Client: The target is a DUF5615 family PIN-like protein from Pseudomonadota: MKFFFDNNLPPALAKALHALSEPTGHSASHLRDMFPAAIPDAEWIDALASESGWSIVTHDKLNKGLEREALRRAGLIVFFLDRGWSNHSFWDKAHNLVRWCPRIIDQSGGMRGGAAFKVPYNFSGKGQFEQVIL

The starting minibinder is: GDEEEEEEEEEEEESLAVAKALLEYYAEQMKKKIKNKEGKEKIKRAAERLIEVLKELAKEAKEPLTKKDAMELLAAFLSWLRDLFDEFIKEQ

This is the structural model for those sequences.
């Protein structure tokens, strides 16, 4: 499976997640590696929708307006980092996302068609992700 | 003034060096127990890339990498590497 991180997440963190995912046949890419940095969100969402196998990891601010509509139209799998993430330092968020990613990979692996989930800041090794209605 | 900034860079370099050394150590211990050559290479390559990424993350951060931050991030990397290791061992 292919994971996409937008401009609100560090490019180097996507490289770490790729290095950890590759041994099991998964990949992680950052927006800046695929598109111009100034690309409108709706455009990269539509570009990803033209290919199968993408899951998006982003912050919850994209769950509104034109971007929400583009995500719904795309029919991809989306993981929204909830509001709790904004209250933490760069390094706290980095290590916490590394902890969450195996759970995110597992969730994506069993799915077909579009779905959206909320990722809380505090890590949990069990339970289901809360679904988000786009 | 500038002496404090130089001390922070030296402390960050030390934190990176310690994290690198520990990551290399644990990856080597995992490789010794993996019989499959492909699994050994996957663990080795993942560790090498993570060390490189630690340096890149330090450059991207707006705040210096402290020893505490380095150890927490290292723990997260090692937790995932251990899960990979467990999968390779289970297949043996």
């Amino acid at each position: 499976m292919k994971f996409f991180f937008d401009n609100n997440l560090p490019p180097a963190l996507a490289k770490a997640l790729h290095a950890l995912s590759e041994p099991t046949g998964h990949s992680a890419s950052h927006l800046r590696d695929m598109f111009p940095a100034a690309i409108p969100d709706a455009e990269w969402i539509d570009a990803l929708a033209s290919e199968s196998g993408w899951s998006i990891v982003t912050h919850d601010k994209l769950n509104k307006g034109l971007e929400r509509e583009a995500l719904r139209r795309a029919g991809l799998i989306v993981f929204f980092l909830d509001r709790g993430w904004s209250n933490h330092s760069f390094w706290d968020k980095a290590h916490n996302l590394v902890r969450w990613c195996p759970r995110i990979i597992d969730q994506s692996g069993g799915m077909r068609g579009g779905a959206a989930f909320k990722v809380p800041y505090n890590f949990s090794g069990k339970g289901q992700f809360e679904q988000v209605i786009l | 003034g500038d002496e404090e900034e130089e001390e922070e860079e030296e402390e960050e370099e030390e934190s990176l060096a310690v994290a690198k050394a520990l990551l290399e150590y644990y990856a080597e211990q995992m490789k010794k127990k993996i019989k499959n050559k492909e699994g050994k290479e996957k663990i080795k390559r993942a560790a090498e890339r993570l060390i490189e990424v630690l340096k890149e993350l330090a450059k991207e951060a707006k705040e210096p990498l402290t020893k505490k931050d380095a150890m927490e991030l290292l723990a997260a990397f090692l937790s995932w590497l251990r899960d990979l290791f467990d999968e390779f061992i289970k297949e043996q």

Consultant: The structures and binding effects here, however plausible, are computed predictions rather than measurements.

Client: In the binder's second helix, Ala46 grazes target Ala19, and Glu56 forms a salt bridge with target Lys15. Does the p.Ala46Glu/p.Glu56Gly variant hold on more tightly?

Consultant: Seemingly not; its predicted grip loosens greatly. The binder shifts, Glu46 only brushes target Pro23, and Gly56 makes no lasting contact. Glycine gives up the salt bridge and may destabilize the helix. The starting sequence remains the working design.

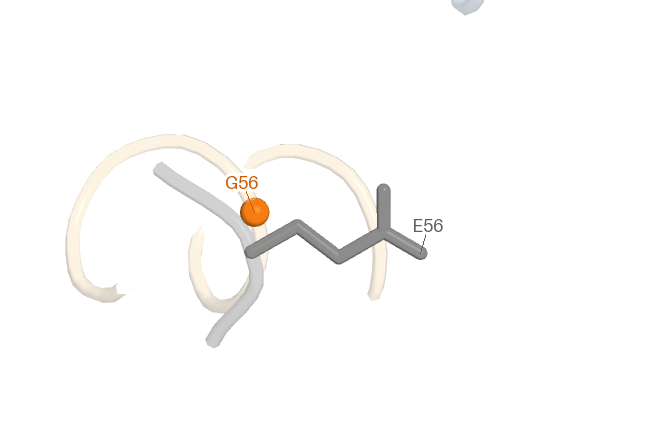
The p.Glu56Gly site, with the old binder overlaid on the new pose, the old side chain gray and the new residue orange; target residues, blue in close-ups, are too distant to appear. Here and below, any dashes link polar atoms that lie close in one sampled model; the text counts only contacts that most of the models share.

Client: Binder Leu57 sits against target Ala12, Leu13, Phe90 and Trp91. Glu63, in the following loop, touches target Ser89 and hydrogen-bonds with Phe90 and Trp91. Is p.Leu57Tyr/p.Glu63Met worse at binding than the working design?

Consultant: Yes, far worse in the prediction, which yields no reliable complex. Tyrosine may crowd that hydrophobic pocket, and methionine lacks glutamate's hydrogen-bonding carboxylate.

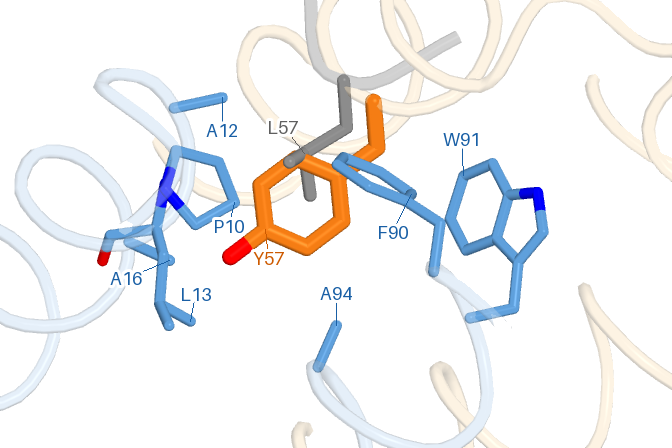
The p.Leu57Tyr substitution near target Ala12, Leu13, Phe90 and Trp91.

Client: A helical turn before Leu57, binder Val53 touches target Ala12, Lys15 and Ala16. Would p.Val53Ile/p.Leu57Val help or hurt?

Consultant: Hurt, and badly, by the prediction. Ile53 keeps only target Ala16, and Val57 no longer reaches Leu13. The pair may put too much bulk at 53 and too little at 57.

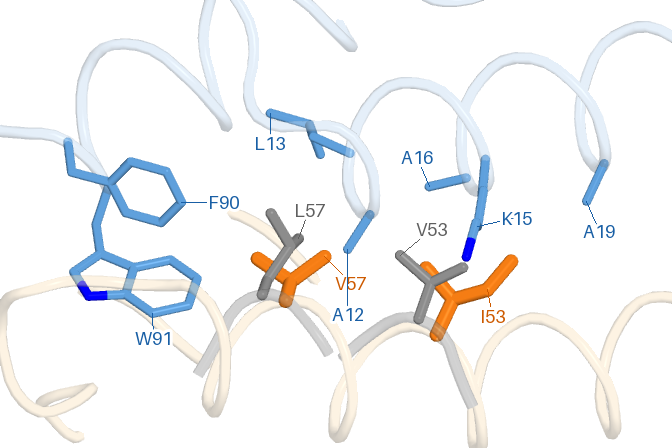
The p.Val53Ile/p.Leu57Val substitutions beside target Ala12, Leu13, Ala16 and Trp91.

Client: The binder's loop residue Leu65 rests on target Trp91, and Ala76, in its third helix, meets target His95 and Val98. Say we engineered in p.Leu65Tyr/p.Ala76Gly. Gain, loss, or no real change?

Consultant: A predicted loss. Tyr65 still contacts target Trp91, but Gly76 hardly reaches Val98. Removing alanine's methyl probably leaves a gap and weakens the helix, though the tyrosine could contribute.

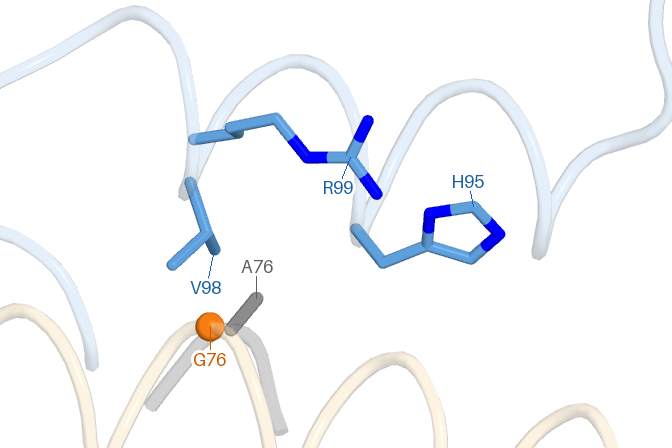
The p.Ala76Gly substitution opposite target His95, Val98 and Arg99.

Client: Binder Glu60 lies against target Ala12 and hydrogen-bonds to its backbone, while binder Leu81 touches target Leu20. Would swapping in p.Glu60Tyr/p.Leu81Asn be an upgrade?

Consultant: No, a steep predicted downgrade, with no dependable placement of the binder. Tyrosine may be unable to reproduce that hydrogen bond, and polar asparagine is a poor partner for leucine.

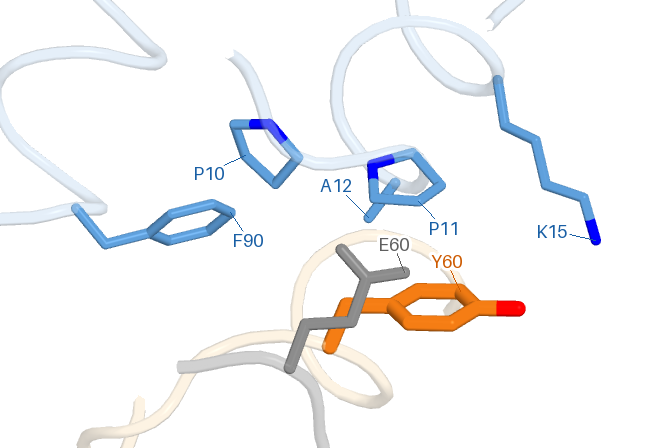
The p.Glu60Tyr substitution near target Pro10, Pro11 and Ala12.

Client: Binder Lys42 leans on target Pro23, and binder Leu73 on target Trp91 and His95. Pick the word for p.Lys42Arg/p.Leu73Ala binding: stronger or weaker?

Consultant: Much weaker, as modelled, and the binder's position becomes uncertain. Arginine preserves the charge, so the likelier cause is alanine leaving the target's rings uncovered.

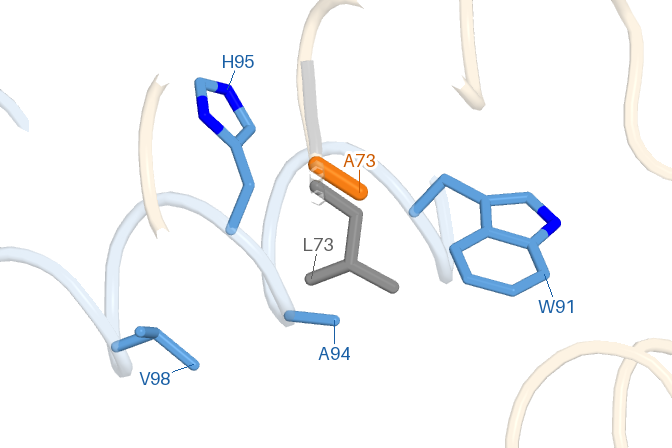
The p.Leu73Ala substitution facing target Trp91, Ala94 and His95.

Client: Along the third helix from Leu73, binder Leu84 contacts target Pro23. Does p.Leu73Met/p.Leu84Tyr grip more tightly?

Consultant: Seemingly not; its predicted grip stays similar. Met73 keeps target Trp91 and His95 and adds Ala94, while Tyr84 stays on Pro23. A long hydrophobic side chain apparently suffices at 73. The working design is unchanged.

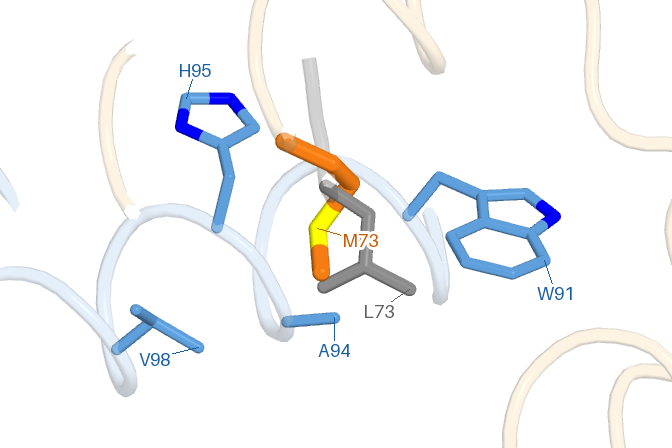
The p.Leu73Met substitution among target Trp91, Ala94, His95 and Val98.

Client: Binder Arg45 has no persistent target contact, and Leu57 occupies the pocket beside target Phe90. Is p.Arg45Lys/p.Leu57Ile worse than the working design?

Consultant: No, their predicted binding is comparable, so neither substitution is kept. Lys45 just grazes target Glu22. Ile57 retains leucine's partners, including target Leu13, which valine missed, suggesting that reach matters here.

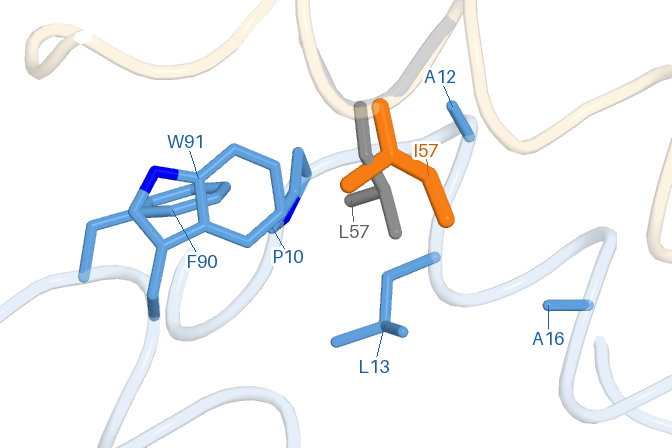
The p.Leu57Ile substitution beside target Ala12, Leu13, Phe90 and Trp91.

Client: Binder Leu50 covers target Ala16 and Leu20. Binder Asp69 touches target Trp91 and sits near the similarly charged Asp92. Would p.Leu50Phe/p.Asp69Lys help or hurt?

Consultant: Hurt, according to the prediction. Lys69 forms a salt bridge with target Asp92, but Phe50 loses Ala16, and binder Val53 comes away from target Ala12 and Lys15. The ring may disturb helix packing enough to outweigh the charge pairing.

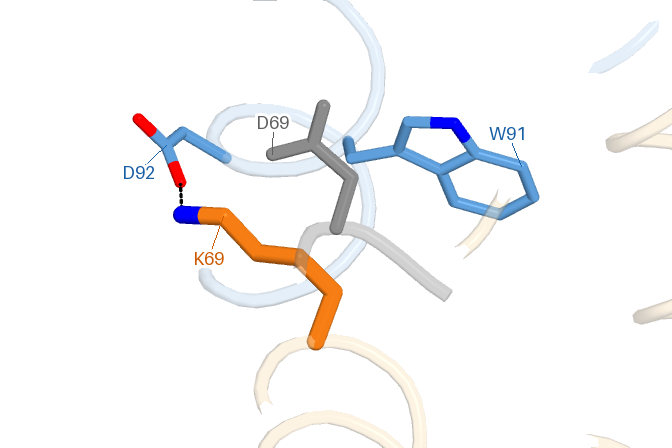
The p.Asp69Lys substitution next to target Trp91 and Asp92.

Client: Leu23, in the binder's first helix, has no regular target contact, while Val53 faces target Ala12, Lys15 and Ala16. With p.Leu23Ile/p.Val53Ala, is there a gain, a loss, or no real change?

Consultant: A predicted gain, and this becomes the working design. Ile23 stays off the interface, and Ala53 keeps target Lys15 and Ala16. Binder Arg45 now forms a salt bridge with target Glu22, and binder Leu57 reaches target Pro10. A smaller residue at 53 may let the helices settle together, consistent with the isoleucine variant there, though Ile23 could act through the binder's fold.

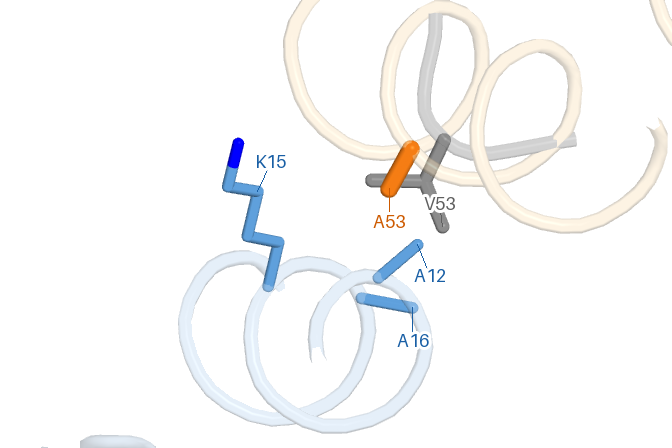
The p.Val53Ala substitution against target Ala12, Lys15 and Ala16.

Client: Binder Leu57 now touches target Pro10 as well as its pocket, and Asp69 still lies by target Trp91 and Asp92. Would p.Leu57Met/p.Asp69Lys be an upgrade?

Consultant: Yes, a predicted upgrade, and both substitutions join the working design. Met57 gives up target Pro10 but keeps Ala12, Leu13, Phe90 and Trp91. Lys69 replaces repulsion from target Asp92 with a salt bridge, and binder Leu54 gains contact with target Trp91. Flexible packing and complementary charge could both help. Lys69 also appeared in a weaker variant, so it cannot take sole credit.

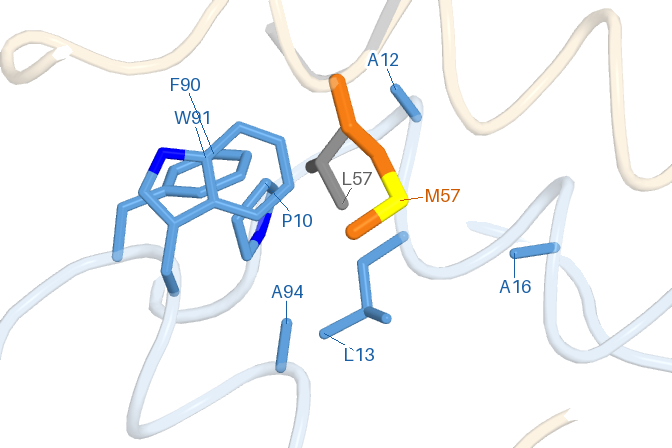
The p.Leu57Met substitution amid target Ala12, Leu13, Phe90 and Trp91.

Client: Binder Leu50 and Phe77 both contact target Ala16 and Leu20, and Phe77 also meets Val98. Is p.Leu50Met/p.Phe77Leu binding stronger or weaker?

Consultant: Far weaker, in the model. Both new side chains keep target Leu20 but lose Ala16, although Leu77 retains Val98. This patch probably depends on shape as well as hydrophobicity.

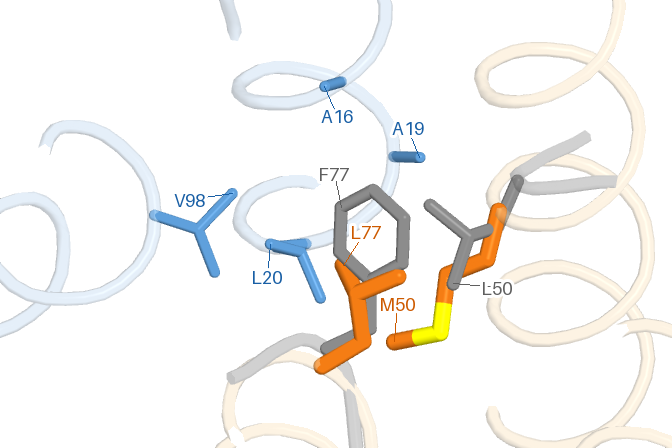
The p.Leu50Met/p.Phe77Leu substitutions around target Ala16, Leu20 and Val98.

Client: Binder Arg49 touches target Ala19 and forms a salt bridge with Glu22. Binder Glu60 keeps its backbone bond to target Ala12 and now touches Phe90. Does p.Arg49Asn/p.Glu60Trp hold on more tightly?

Consultant: Seemingly not; the computed grip loosens sharply. Asn49 trades the salt bridge for a hydrogen bond. Trp60 spreads onto target Pro10 and Pro11 but loses the bond to Ala12. The added surface may not make up for those polar interactions.

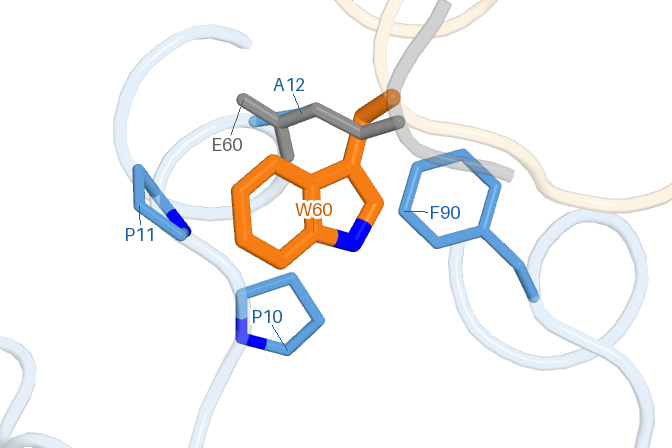
The p.Glu60Trp substitution beside target Pro10, Pro11, Ala12 and Phe90.

Client: Binder Arg49 pairs with target Glu22, and Leu65 rests on target Trp91. Is p.Arg49Gln/p.Leu65Met worse than the working design?

Consultant: No, they are predicted to be comparable, and the working design stands. Gln49 keeps target Ala19 without the salt bridge, and Met65 stays on Trp91. That bridge looks dispensable, which points toward Trp60 in the preceding variant.

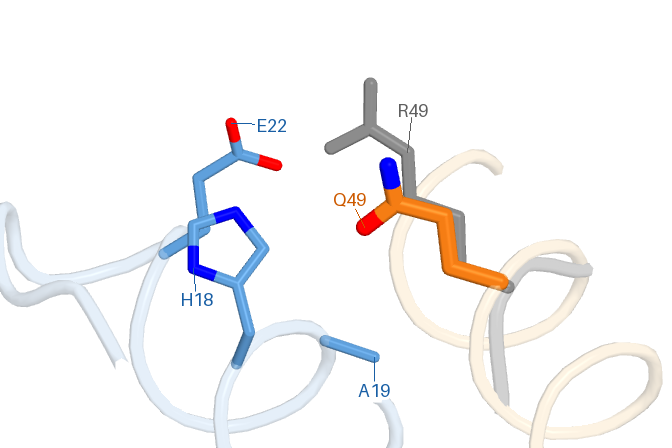
The p.Arg49Gln substitution near target His18, Ala19 and Glu22.

Client: Binder Glu63 now hydrogen-bonds with target Ser89 as well as Phe90 and Trp91, and binder Phe88 touches target Pro23. Would p.Glu63Leu/p.Phe88Leu help or hurt?

Consultant: Hurt considerably, the prediction says. Leu63 keeps only the bond from its own backbone to target Trp91, and Leu88 loses steady contact. The missing carboxylate probably loosens the loop, and the missing ring may add to the damage.

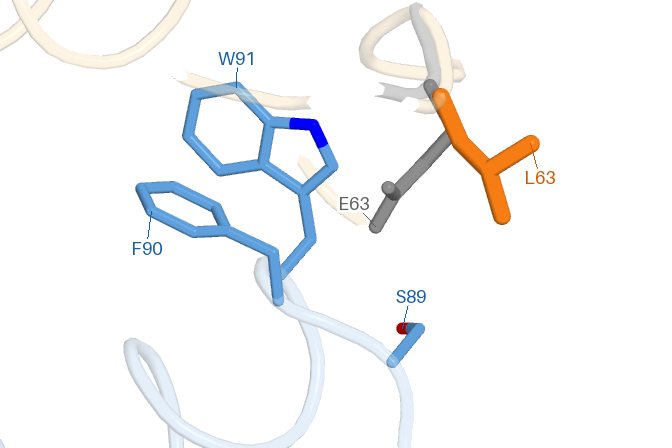
The p.Glu63Leu substitution by target Ser89, Phe90 and Trp91.

Client: Binder Glu60 bonds to target Ala12, and Leu65 covers part of target Trp91. Say we introduced p.Glu60Arg/p.Leu65Ala. Gain, loss, or no real change?

Consultant: A large predicted loss, without a trustworthy bound arrangement. Arginine cannot accept a hydrogen bond as glutamate does, and alanine probably leaves the tryptophan exposed. Either could be responsible.

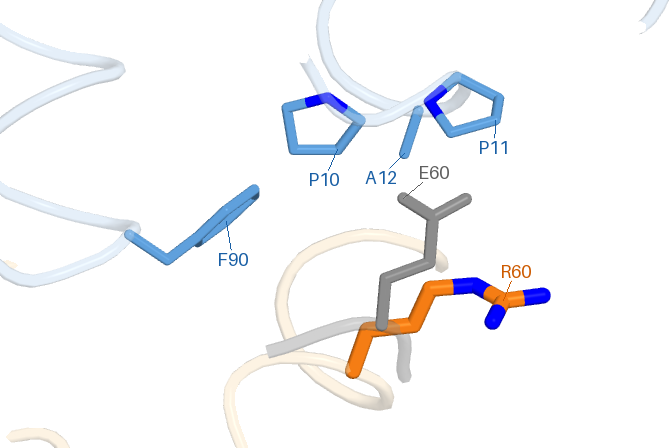
The p.Glu60Arg substitution near target Pro10, Pro11, Ala12 and Phe90.

Client: Binder Glu63 bonds along target Ser89 to Trp91, and Leu84 now touches target Leu20 and Pro23. Would p.Glu63Tyr/p.Leu84Tyr be an upgrade?

Consultant: No, a major predicted downgrade. Tyr63 retains only its backbone bond to target Trp91, and Tyr84 moves onto Thr24. Tyr84 was tolerated in an earlier background, so losing Glu63's side-chain bonds is the likelier cause.

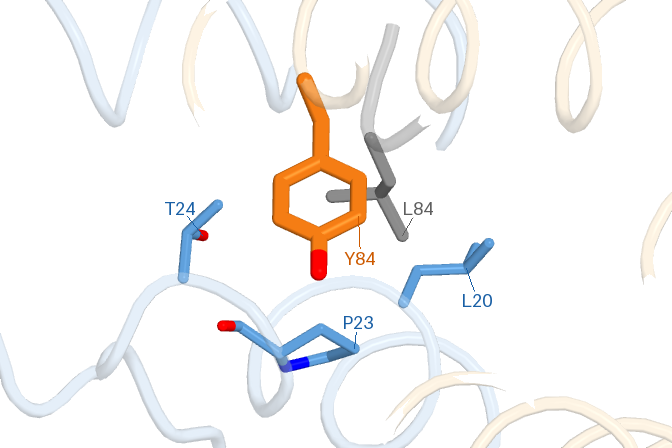
The p.Leu84Tyr substitution near target Leu20, Pro23 and Thr24.

Client: Which design comes out best overall?

Consultant: The one carrying p.Leu23Ile/p.Val53Ala/p.Leu57Met/p.Asp69Lys, which has a confidently modelled interface and is predicted to bind far better than the start: GDEEEEEEEEEEEESLAVAKALIEYYAEQMKKKIKNKEGKEKIKRAAERLIEALKEMAKEAKEPLTKKKAMELLAAFLSWLRDLFDEFIKEQ

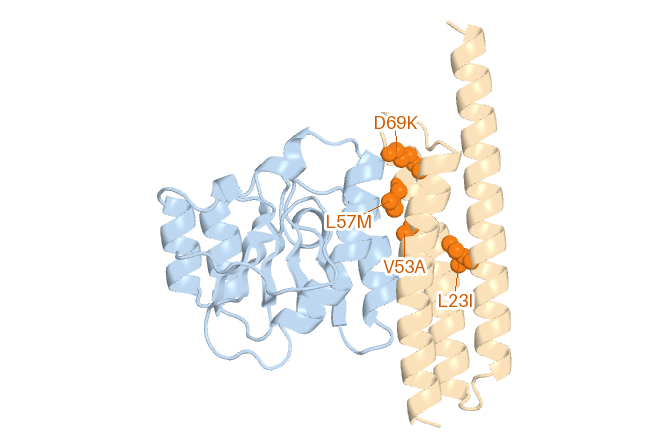
The whole final complex, with the target pale blue, the binder pale orange and the side chains that differ from the start as orange spheres.

Client: What does this target want from a binder?

Consultant: The predictions favor closely fitted hydrophobic packing from the binder's second and third helices. Around target Trp91, that means methionine, leucine or isoleucine at binder position 57, and leucine or methionine at 65 and 73. Along target Ala16 and Leu20, they favor small Ala53 with Leu50 and Phe77. Binder Trp80 stays seated among target Leu17, Leu20, Pro102 and Ile105, though no variant tests it.

For polar contacts, they favor binder Glu60 against the backbone of target Ala12, Glu63 at target Ser89 and Phe90, and Lys69 opposite target Asp92. Position 49 appears to accept glutamine.

They argue against replacing Glu60 or Glu63, adding bulk at 53, putting valine or tyrosine at 57, trimming 65 or 73 to alanine, and placing glycine in the contacting helices. Since every variant pairs two substitutions, each of these preferences remains an inference.